The target was a glutaredoxin domain-containing protein from Spirochaeta thermophila, or possibly one domain of it.

Target sequence: MAYEFTRFEGRDVPYKVTVYGLSTCGFCRRAVEFLKEHEIPFDYLEVDLLPREERLSLKASLANEFEVRVGFPFLVVEWPEGRREFRVGFIRADWEDLLL

Starting minibinder: GPYLTPAEEAFVDELAADYPGYPRADLRIMFFDYKAFVLRYINARSEAEREAIKQDMELRMDADRARRLEAMLRQ

Here is the predicted structure of the unmutated complex.
Amino acid sequence: MAYEFTRFEGRDVPYKVTVYGLSTCGFCRRAVEFLKEHEIPFDYLEVDLLPREERLSLKASLANEFEVRVGFPFLVVEWPEGRREFRVGFIRADWEDLLL
Amino acid sequence: GPYLTPAEEAFVDELAADYPGYPRADLRIMFFDYKAFVLRYINARSEAEREAIKQDMELRMDADRARRLEAMLRQ
């Protein structure tokens, strides 16, 4: 799977952050602003800008991995030991608890 | 904001279950976005336009939710 993520650099943290969003999504903008505010490095993908056949395939892949209904922004955090956690939607307190 | 019918409030309740902790005002904004997509789908003037809108709807709200909202709005 070779999607073209946009990389946002930041401070050294013990985890990797990936955010799946939509180009016309206010909550996705709030999520991006939160990560930039806290200088957390992350990879960002605007799913609605992918070729159409890849959009639903990616959404299904996320839903299958995490056993959840996918909504945007969709947060994935990967820890050095390989553990992956997720959050559906941008809820400031939940993201603070997980990342700070 | 605009008045919602009881059936529309039930859809907002579904969104609340998927986005726990979202203020209801934000969930209502999300619902109005969903409704706008479905109304565009209902009012599409060509099969190509309808198919394109359908794909966007299903990305954002899943096929099942989109179909149920469509059925409600066609009443």
């Amino acid at each position: 799977m070779a999607y073209e993520f946009t990389r946002f650099e930041g401070r050294d943290v013990p985890y990797k952050v990936t955010v799946y969003g939509l180009s016309t999504c206010g909550f996705c903008r709030r999520a991006v602003e939160f990560l930039k505010e806290h200088e957390i490095p992350f990879d960002y993908l605007e799913v609605d800008l992918l070729p159409r056949e890849e959009r639903l395939s990616l959404k299904a892949s996320l839903a299958n991995e995490f056993e959840v209904r996918v909504g945007f922004p969709f947060l994935v955090v990967e820890w050095p030991e390989g553990r992956r956690e997720f959050r559906v939607g941008f809820i400031r307190a939940d993201w603070e608890d997980l990342l700070l | 904001g605009p008045y919602l019918t009881p059936a529309e409030e039930a859809f907002v309740d579904e969104l609340a279950a998927d986005y726990p902790g979202y203020p209801r005002a934000d969930l209502r904004i999300m619902f109005f976005d969903y409704k706008a997509f479905v109304l565009r789908y209902i009012n599409a003037r060509s099969e190509a336009e309808r198919e394109a809108i359908k794909q966007d709807m299903e990305l954002r709200m899943d096929a099942d939710r989109a179909r149920r909202l469509e059925a409600m709005l066609r009443q």

All structures and binding changes described here were predicted by computation, and none was observed experimentally.

## Round 1: Asp26

The first mutation was D26E, in the binder's second helix. Asp26 packed against the target's Phe27 and formed a salt bridge with its Arg30. Incorporating the mutation was predicted to reduce affinity sharply, and the starting design remained the parent, the design on which further mutations were made.

The variant could not be placed on the target with confidence. Glutamate keeps the charge but adds a methylene, so reach probably mattered here.

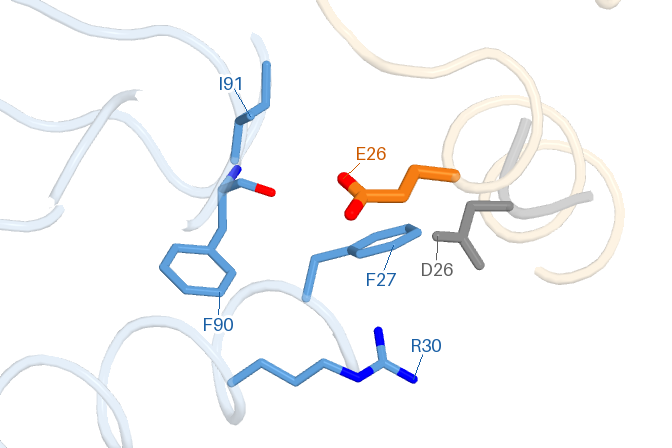
D26E near the target's Phe27 and Arg30, with the old side chain gray, the new one orange and target residues blue. Here and below, any dashes link polar atoms that lie close in one sampled model; only those that persist from model to model count as bonds in the text.

## Round 2: Met30 and Leu59

Next came M30I/L59Q. Met30, in helix 2, leaned on the target's Phe27. Leu59, in helix 3, sat against the target's Leu22, Val47, Asp48, Arg55 and Phe72, and its backbone hydrogen-bonded to the target's Lys59. The predicted effect on affinity was strongly detrimental, and the pair was dropped.

No reliable complex emerged. A polar amide would plausibly suit Leu59's largely greasy pocket poorly, but the branched isoleucine at 30 could also have contributed.

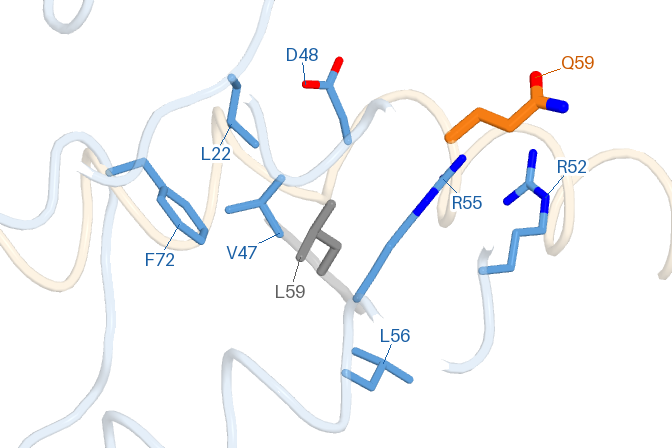
L59Q, laid onto the parent's pose, among target residues including Leu22, Val47 and Phe72.

## Round 3: Gln55

Q55R replaced a helix 3 glutamine that packed on the target's Arg52. Checked in silico, it looked like a major downgrade and was discarded.

Its binding mode was uncertain. Repulsion seemed a likely cause, since the mutation brought a positive charge toward the target's Arg52 and Arg55.

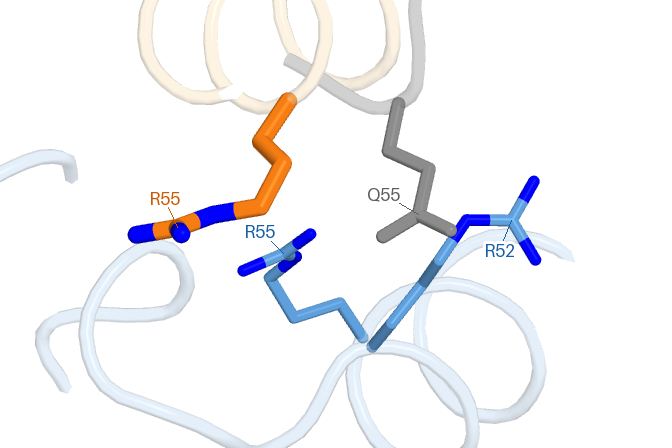
Q55R beside the target's Arg52 and Arg55.

## Round 4: Gln55 again

Q55E put an acid in place of the same glutamine against the target's Arg52. Binding was predicted to hold about level, and the parent stayed.

Glu55 kept the packing and added a salt bridge to Arg52, while the binder's Asp64 gained one to the target's Arg69. Exposed ion pairs often barely repay the cost of shedding water, which may be why these brought no clear gain.

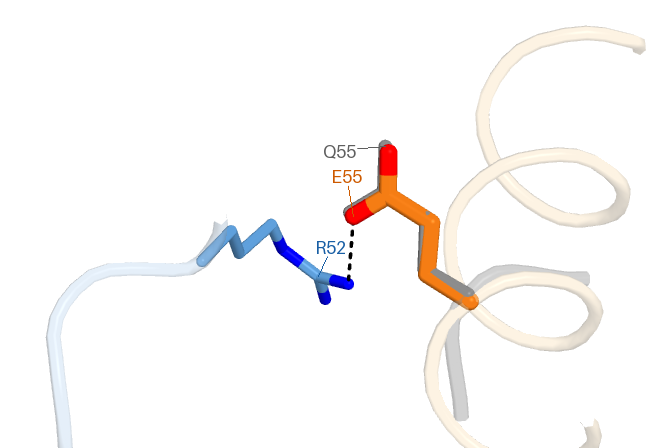
Q55E next to the target's Arg52.

## Round 5: Leu59

L59W enlarged the binder residue lying against the target's Leu22, Val47 and Phe72. With it in place, the binder was expected to bind far worse, so leucine stayed.

The model found no convincing pose. Tryptophan is hydrophobic, but its double ring may have been too bulky for the pocket.

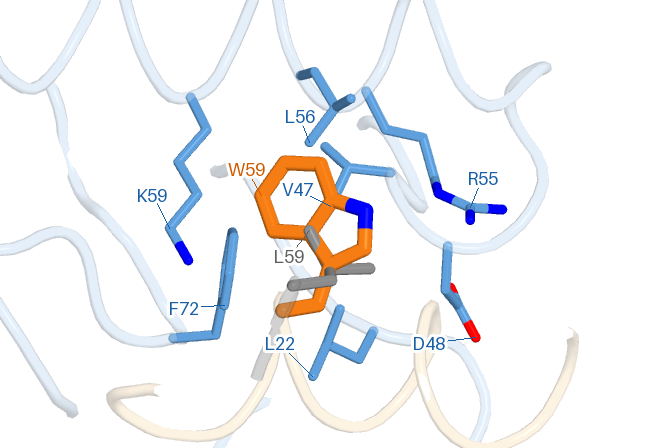
L59W in the pocket around the target's Leu22, Val47, Leu56 and Phe72.

## Round 6: Pro20, Ile29, Glu47 and Leu59

This round combined P20R/I29E/E47P/L59F. Pro20, in a loop, grazed the target's Ile91. Ile29 in helix 2 and Glu47 in helix 3 had no consistent target contacts, and Leu59 occupied the pocket. Predicted affinity improved, and this variant became the parent.

Glu29 now packed on the target's Phe27 and paired with its Arg30, which lost its bridge to the binder's Asp26. Phe59 retained most of leucine's contacts and added packing on the target's Lys59. The binder's Arg60 gained a hydrogen bond to the backbone of the target's Thr24, while Glu58 lost its backbone bond to the target's Lys59. Arg20 only brushed Ile91, and Pro47 made no lasting contact. Glu29 and Phe59 were plausible contributors, but this round could not separate the four mutations.

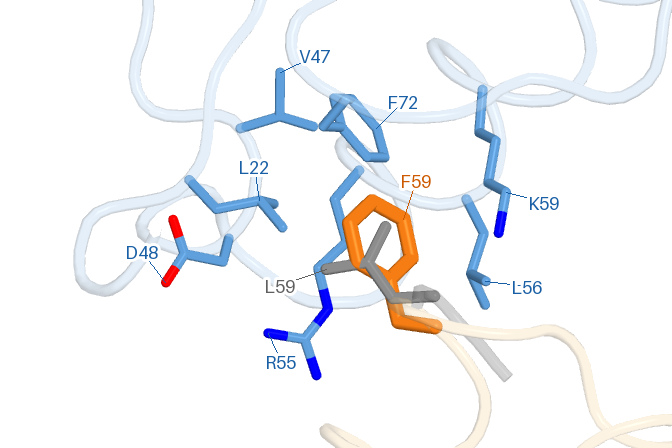
L59F among target residues including Leu22, Val47, Lys59 and Phe72.

## Round 7: Glu29

E29A removed the side chain that met the target's Phe27 and Arg30. Incorporating it was predicted to lower affinity, and Glu29 was retained.

Ala29 had no stable contact. The binder's Arg60 also lost its bond to the target's Thr24 backbone, although a like-charge approach between binder Asp56 and target Asp48 disappeared too. This single mutation supported a real role for Glu29, probably through both packing and charge pairing.

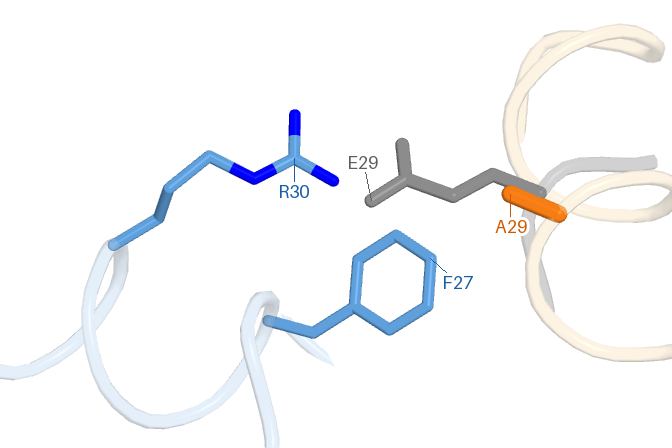
E29A facing the target's Phe27 and Arg30.

## Round 8: Asp64

D64E lengthened a helix 4 acid that formed a salt bridge with the target's Arg69. Essentially no effect on affinity was expected, and the parent was kept.

Glu64 did not hold the bridge, which suggested that this pairing was dispensable, perhaps because other binder acids lay near Arg69.

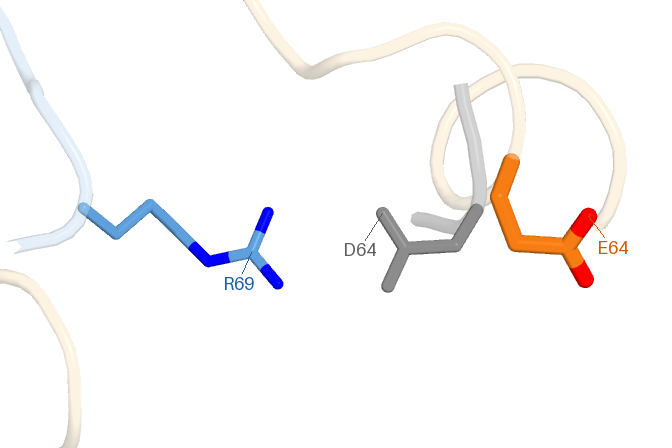
D64E near the target's Arg69.

## Round 9: Phe37

F37G stripped the ring from a helix 2 residue with no persistent target contact. In silico it looked like an upgrade, and it became the new parent.

Gly37 made no steady contact either, but the binder's Phe59 now packed on the target's Leu56. Removing the ring may have let the helices settle differently, though the contacts did not establish that.

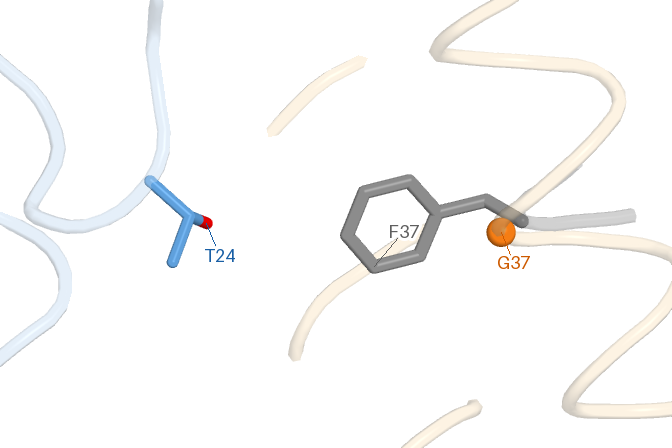
F37G with the target's Thr24.

## Round 10: Arg20

R20P restored the original proline at a loop position that only skimmed the target's Ile91. Binding was predicted to worsen, so arginine stayed.

Pro20 touched Ile91 just as lightly, and the binder's Phe59 lost a contact with the target's Asp48. That hardly explained the result; proline's rigid backbone may have suited the loop less well.

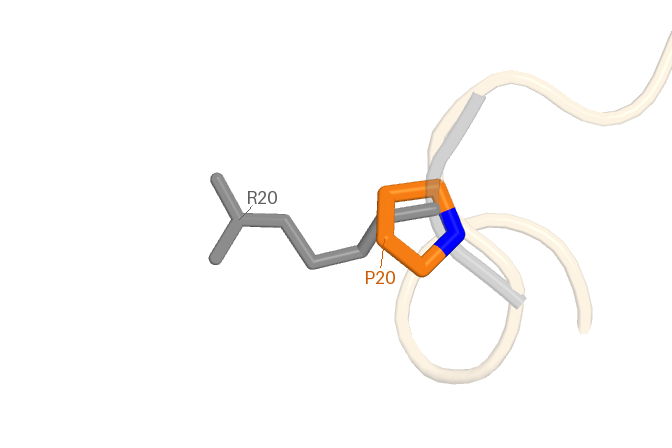
R20P, with no target residue close enough to be drawn.

## Round 11: Phe11 and Tyr22

F11M/Y22A replaced two aromatics. Phe11, in helix 1, had no regular contact with the target. Tyr22, in a loop, packed on the target's Phe27, Gly89, Phe90 and Ile91 and hydrogen-bonded to the Phe90 backbone. With both mutations in place, the binder was expected to bind far better, and the variant took over as parent.

Met11 stayed off the interface, Ala22 merely grazed Ile91, and the binder's Phe59 lost packing on the target's Asp48. These losses did not account for the gain. A smaller residue at 22 might have eased seating, or Met11 might have improved the fold, but neither was tested alone.

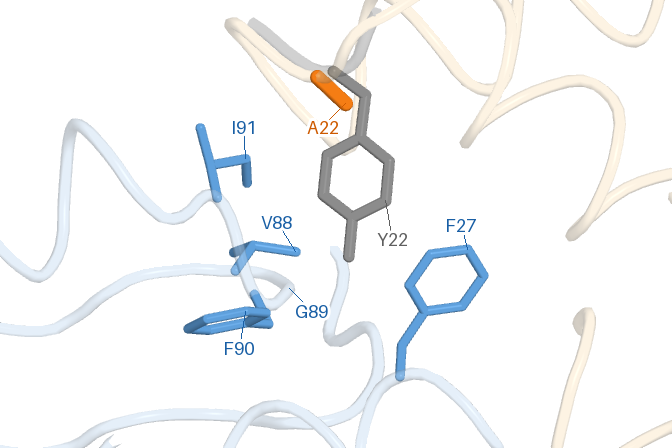
Y22A beside the target's Phe27, Gly89, Phe90 and Ile91.

## Round 12: Arg20, Ala22, Phe59 and Arg65

In R20Y/A22L/F59K/R65L, the first two mutations replaced loop residues at the fringe of the target's Ile91, with Arg20 also skimming its Asp94. Phe59 filled the pocket, and Arg65 in helix 4 sat near the like-charged target Arg69. Predicted affinity fell steeply, and the set was rejected.

No trustworthy pose was obtained. Lysine at 59 was the obvious suspect, bringing a positive charge into a greasy site edged by the target's Arg55 and Lys59, but it was not isolated.

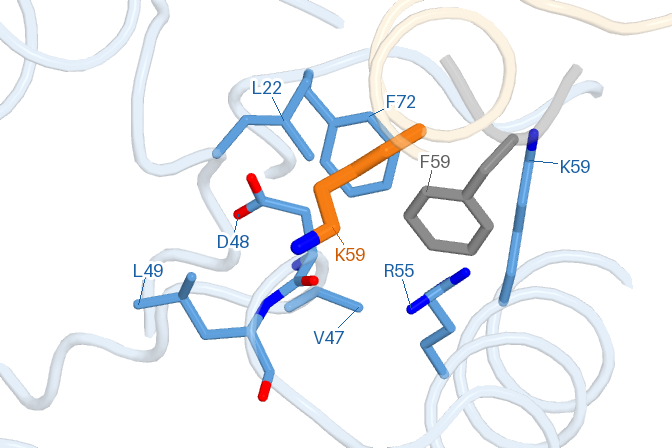
F59K, overlaid on the parent's pose, near target residues including Leu22, Arg55, Lys59 and Phe72.

## Round 13: Pro23, Met30, Phe59 and Met72

The mutations were P23S/M30I/F59L/M72L. Pro23, in a loop, and Met72, in helix 4, had no sustained target contacts. Met30 lay on the target's Phe27 and Phe59 in the pocket. Incorporating all four was predicted to cut affinity heavily, and none was kept.

The binder shifted on the target. Ile30 still met Phe27, and Ser23 and Leu72 stayed clear. Leu59 picked up the target's Asp48 but no longer packed on its Leu56 or Lys59. The binder's Tyr19 lost its packing on the target's Gly71 and its hydrogen bond to the Phe72 backbone. Poorer pocket filling could have caused the shift, as could the other mutations.

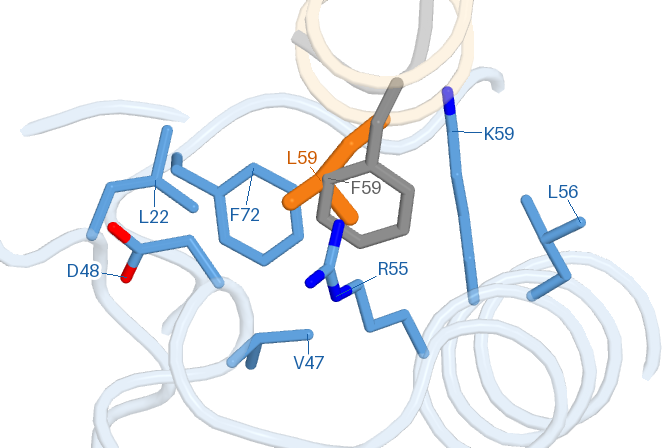
F59L with target residues including Leu22, Asp48, Leu56 and Lys59.

## Round 14: Ala22, Glu29, Arg60 and Arg65

A22I/E29K/R60H/R65M altered Ala22 near the target's Ile91, Glu29 against its Phe27 and Arg30, and Arg65 near its Arg69. It also replaced Arg60 in helix 3, which packed on the target's Leu22, hydrogen-bonded to Thr24 and bridged to Asp48. The predicted effect was severely detrimental, and the parent stood.

The complex could not be modelled confidently. Lys29 would face a like charge in Arg30, and histidine lacks arginine's reach and dependable charge. Either might have been enough.

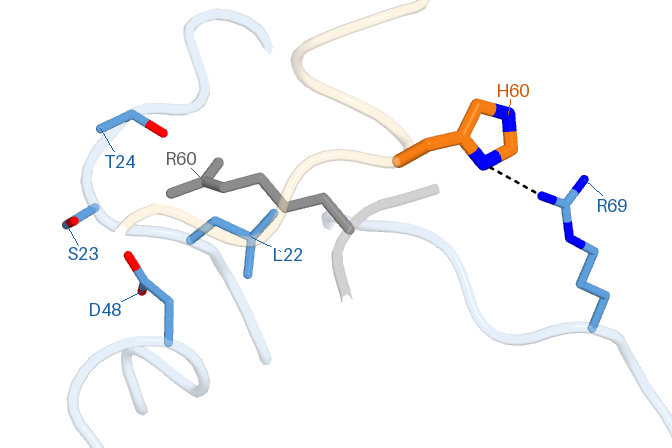
R60H near the target's Leu22, Thr24 and Asp48.

## Round 15: Phe59

F59L alone returned leucine to the pocket, where phenylalanine touched the target's Leu22, Val47, Arg55, Leu56, Lys59 and Phe72. In silico this looked like a large downgrade, and Phe59 stayed.

There was no dependable pose. Leucine had served in the starting design, but this parent evidently relied on phenylalanine, probably because the ring filled the pocket more completely.

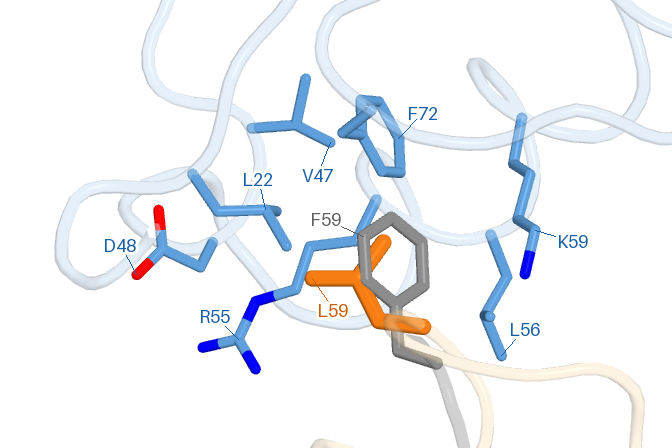
F59L among target residues including Val47, Leu56, Lys59 and Phe72.

## Round 16: Glu29, Glu58, Phe59 and Arg60

E29D/E58A/F59I/R60N shortened the acid facing the target's Arg30 and three consecutive helix 3 residues. Glu58 brushed the target's Lys59, Phe59 filled the pocket, and Arg60 held the target's Thr24 and Asp48. Binding was predicted to worsen greatly, and the variant was set aside.

Its placement was unresolved. The shorter side chains probably fell short of several partners at once, so no single mutation could be blamed.

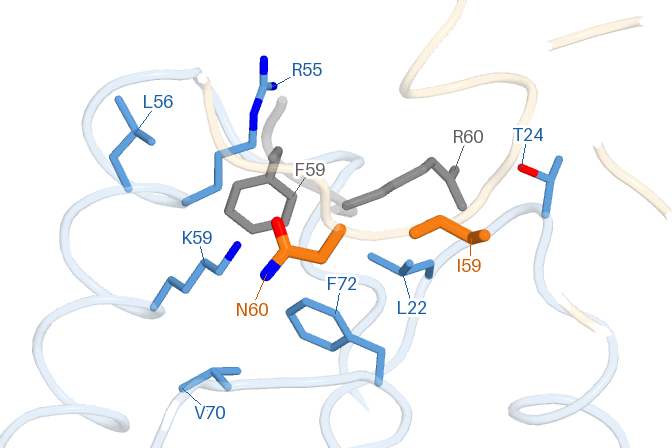
F59I and R60N, superposed on the parent's pose, near target residues including Leu22, Thr24 and Phe72.

## What the target wanted

The best design came from round 11 and carried F11M/P20R/Y22A/I29E/F37G/E47P/L59F. It had a confidently modelled interface and was predicted to bind far better than the start.

Its sequence: GPYLTPAEEAMVDELAADYRGAPRADLREMFFDYKAGVLRYINARSPAEREAIKQDMEFRMDADRARRLEAMLRQ

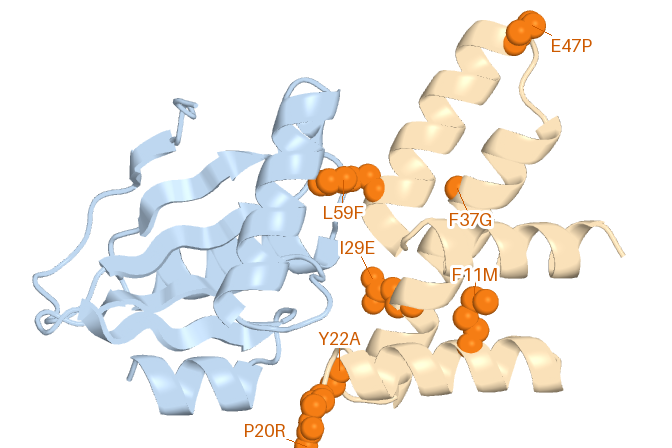
The final complex, with the target pale blue, the binder pale orange and side chains that differ from the start as orange spheres.

The predictions favored phenylalanine at binder position 59, in the pocket around the target's Leu22, Val47, Leu56 and Phe72. Leucine did worse in the optimized binder and tryptophan did worse in the starting one, while glutamine, lysine and isoleucine appeared only in unsuccessful combinations. Next door, Arg60 supplied a long, positive side chain for the target's Thr24 and Asp48, though it was never mutated alone.

At the target's Phe27 and Arg30, the predictions favored Glu29, with Asp26 and Met30 packing alongside; trimming the glutamate or lengthening the aspartate was unfavorable. The binder's Tyr19 lay against the target's Gly71, Val88 and Gly89 and bonded to the Phe72 backbone. Binder acids Asp18, Asp62 and Asp64 met the target's Arg69, although the bridge from Asp64 seemed expendable. Facing the target's Arg52, position 55 accepted glutamine or glutamate, and arginine was the residue to avoid.

The predictions also favored Arg20, Gly37 and the Met11/Ala22 pair, all with little direct contact. How the binder folded and seated itself apparently mattered too, and more contacts did not always mean better predicted binding.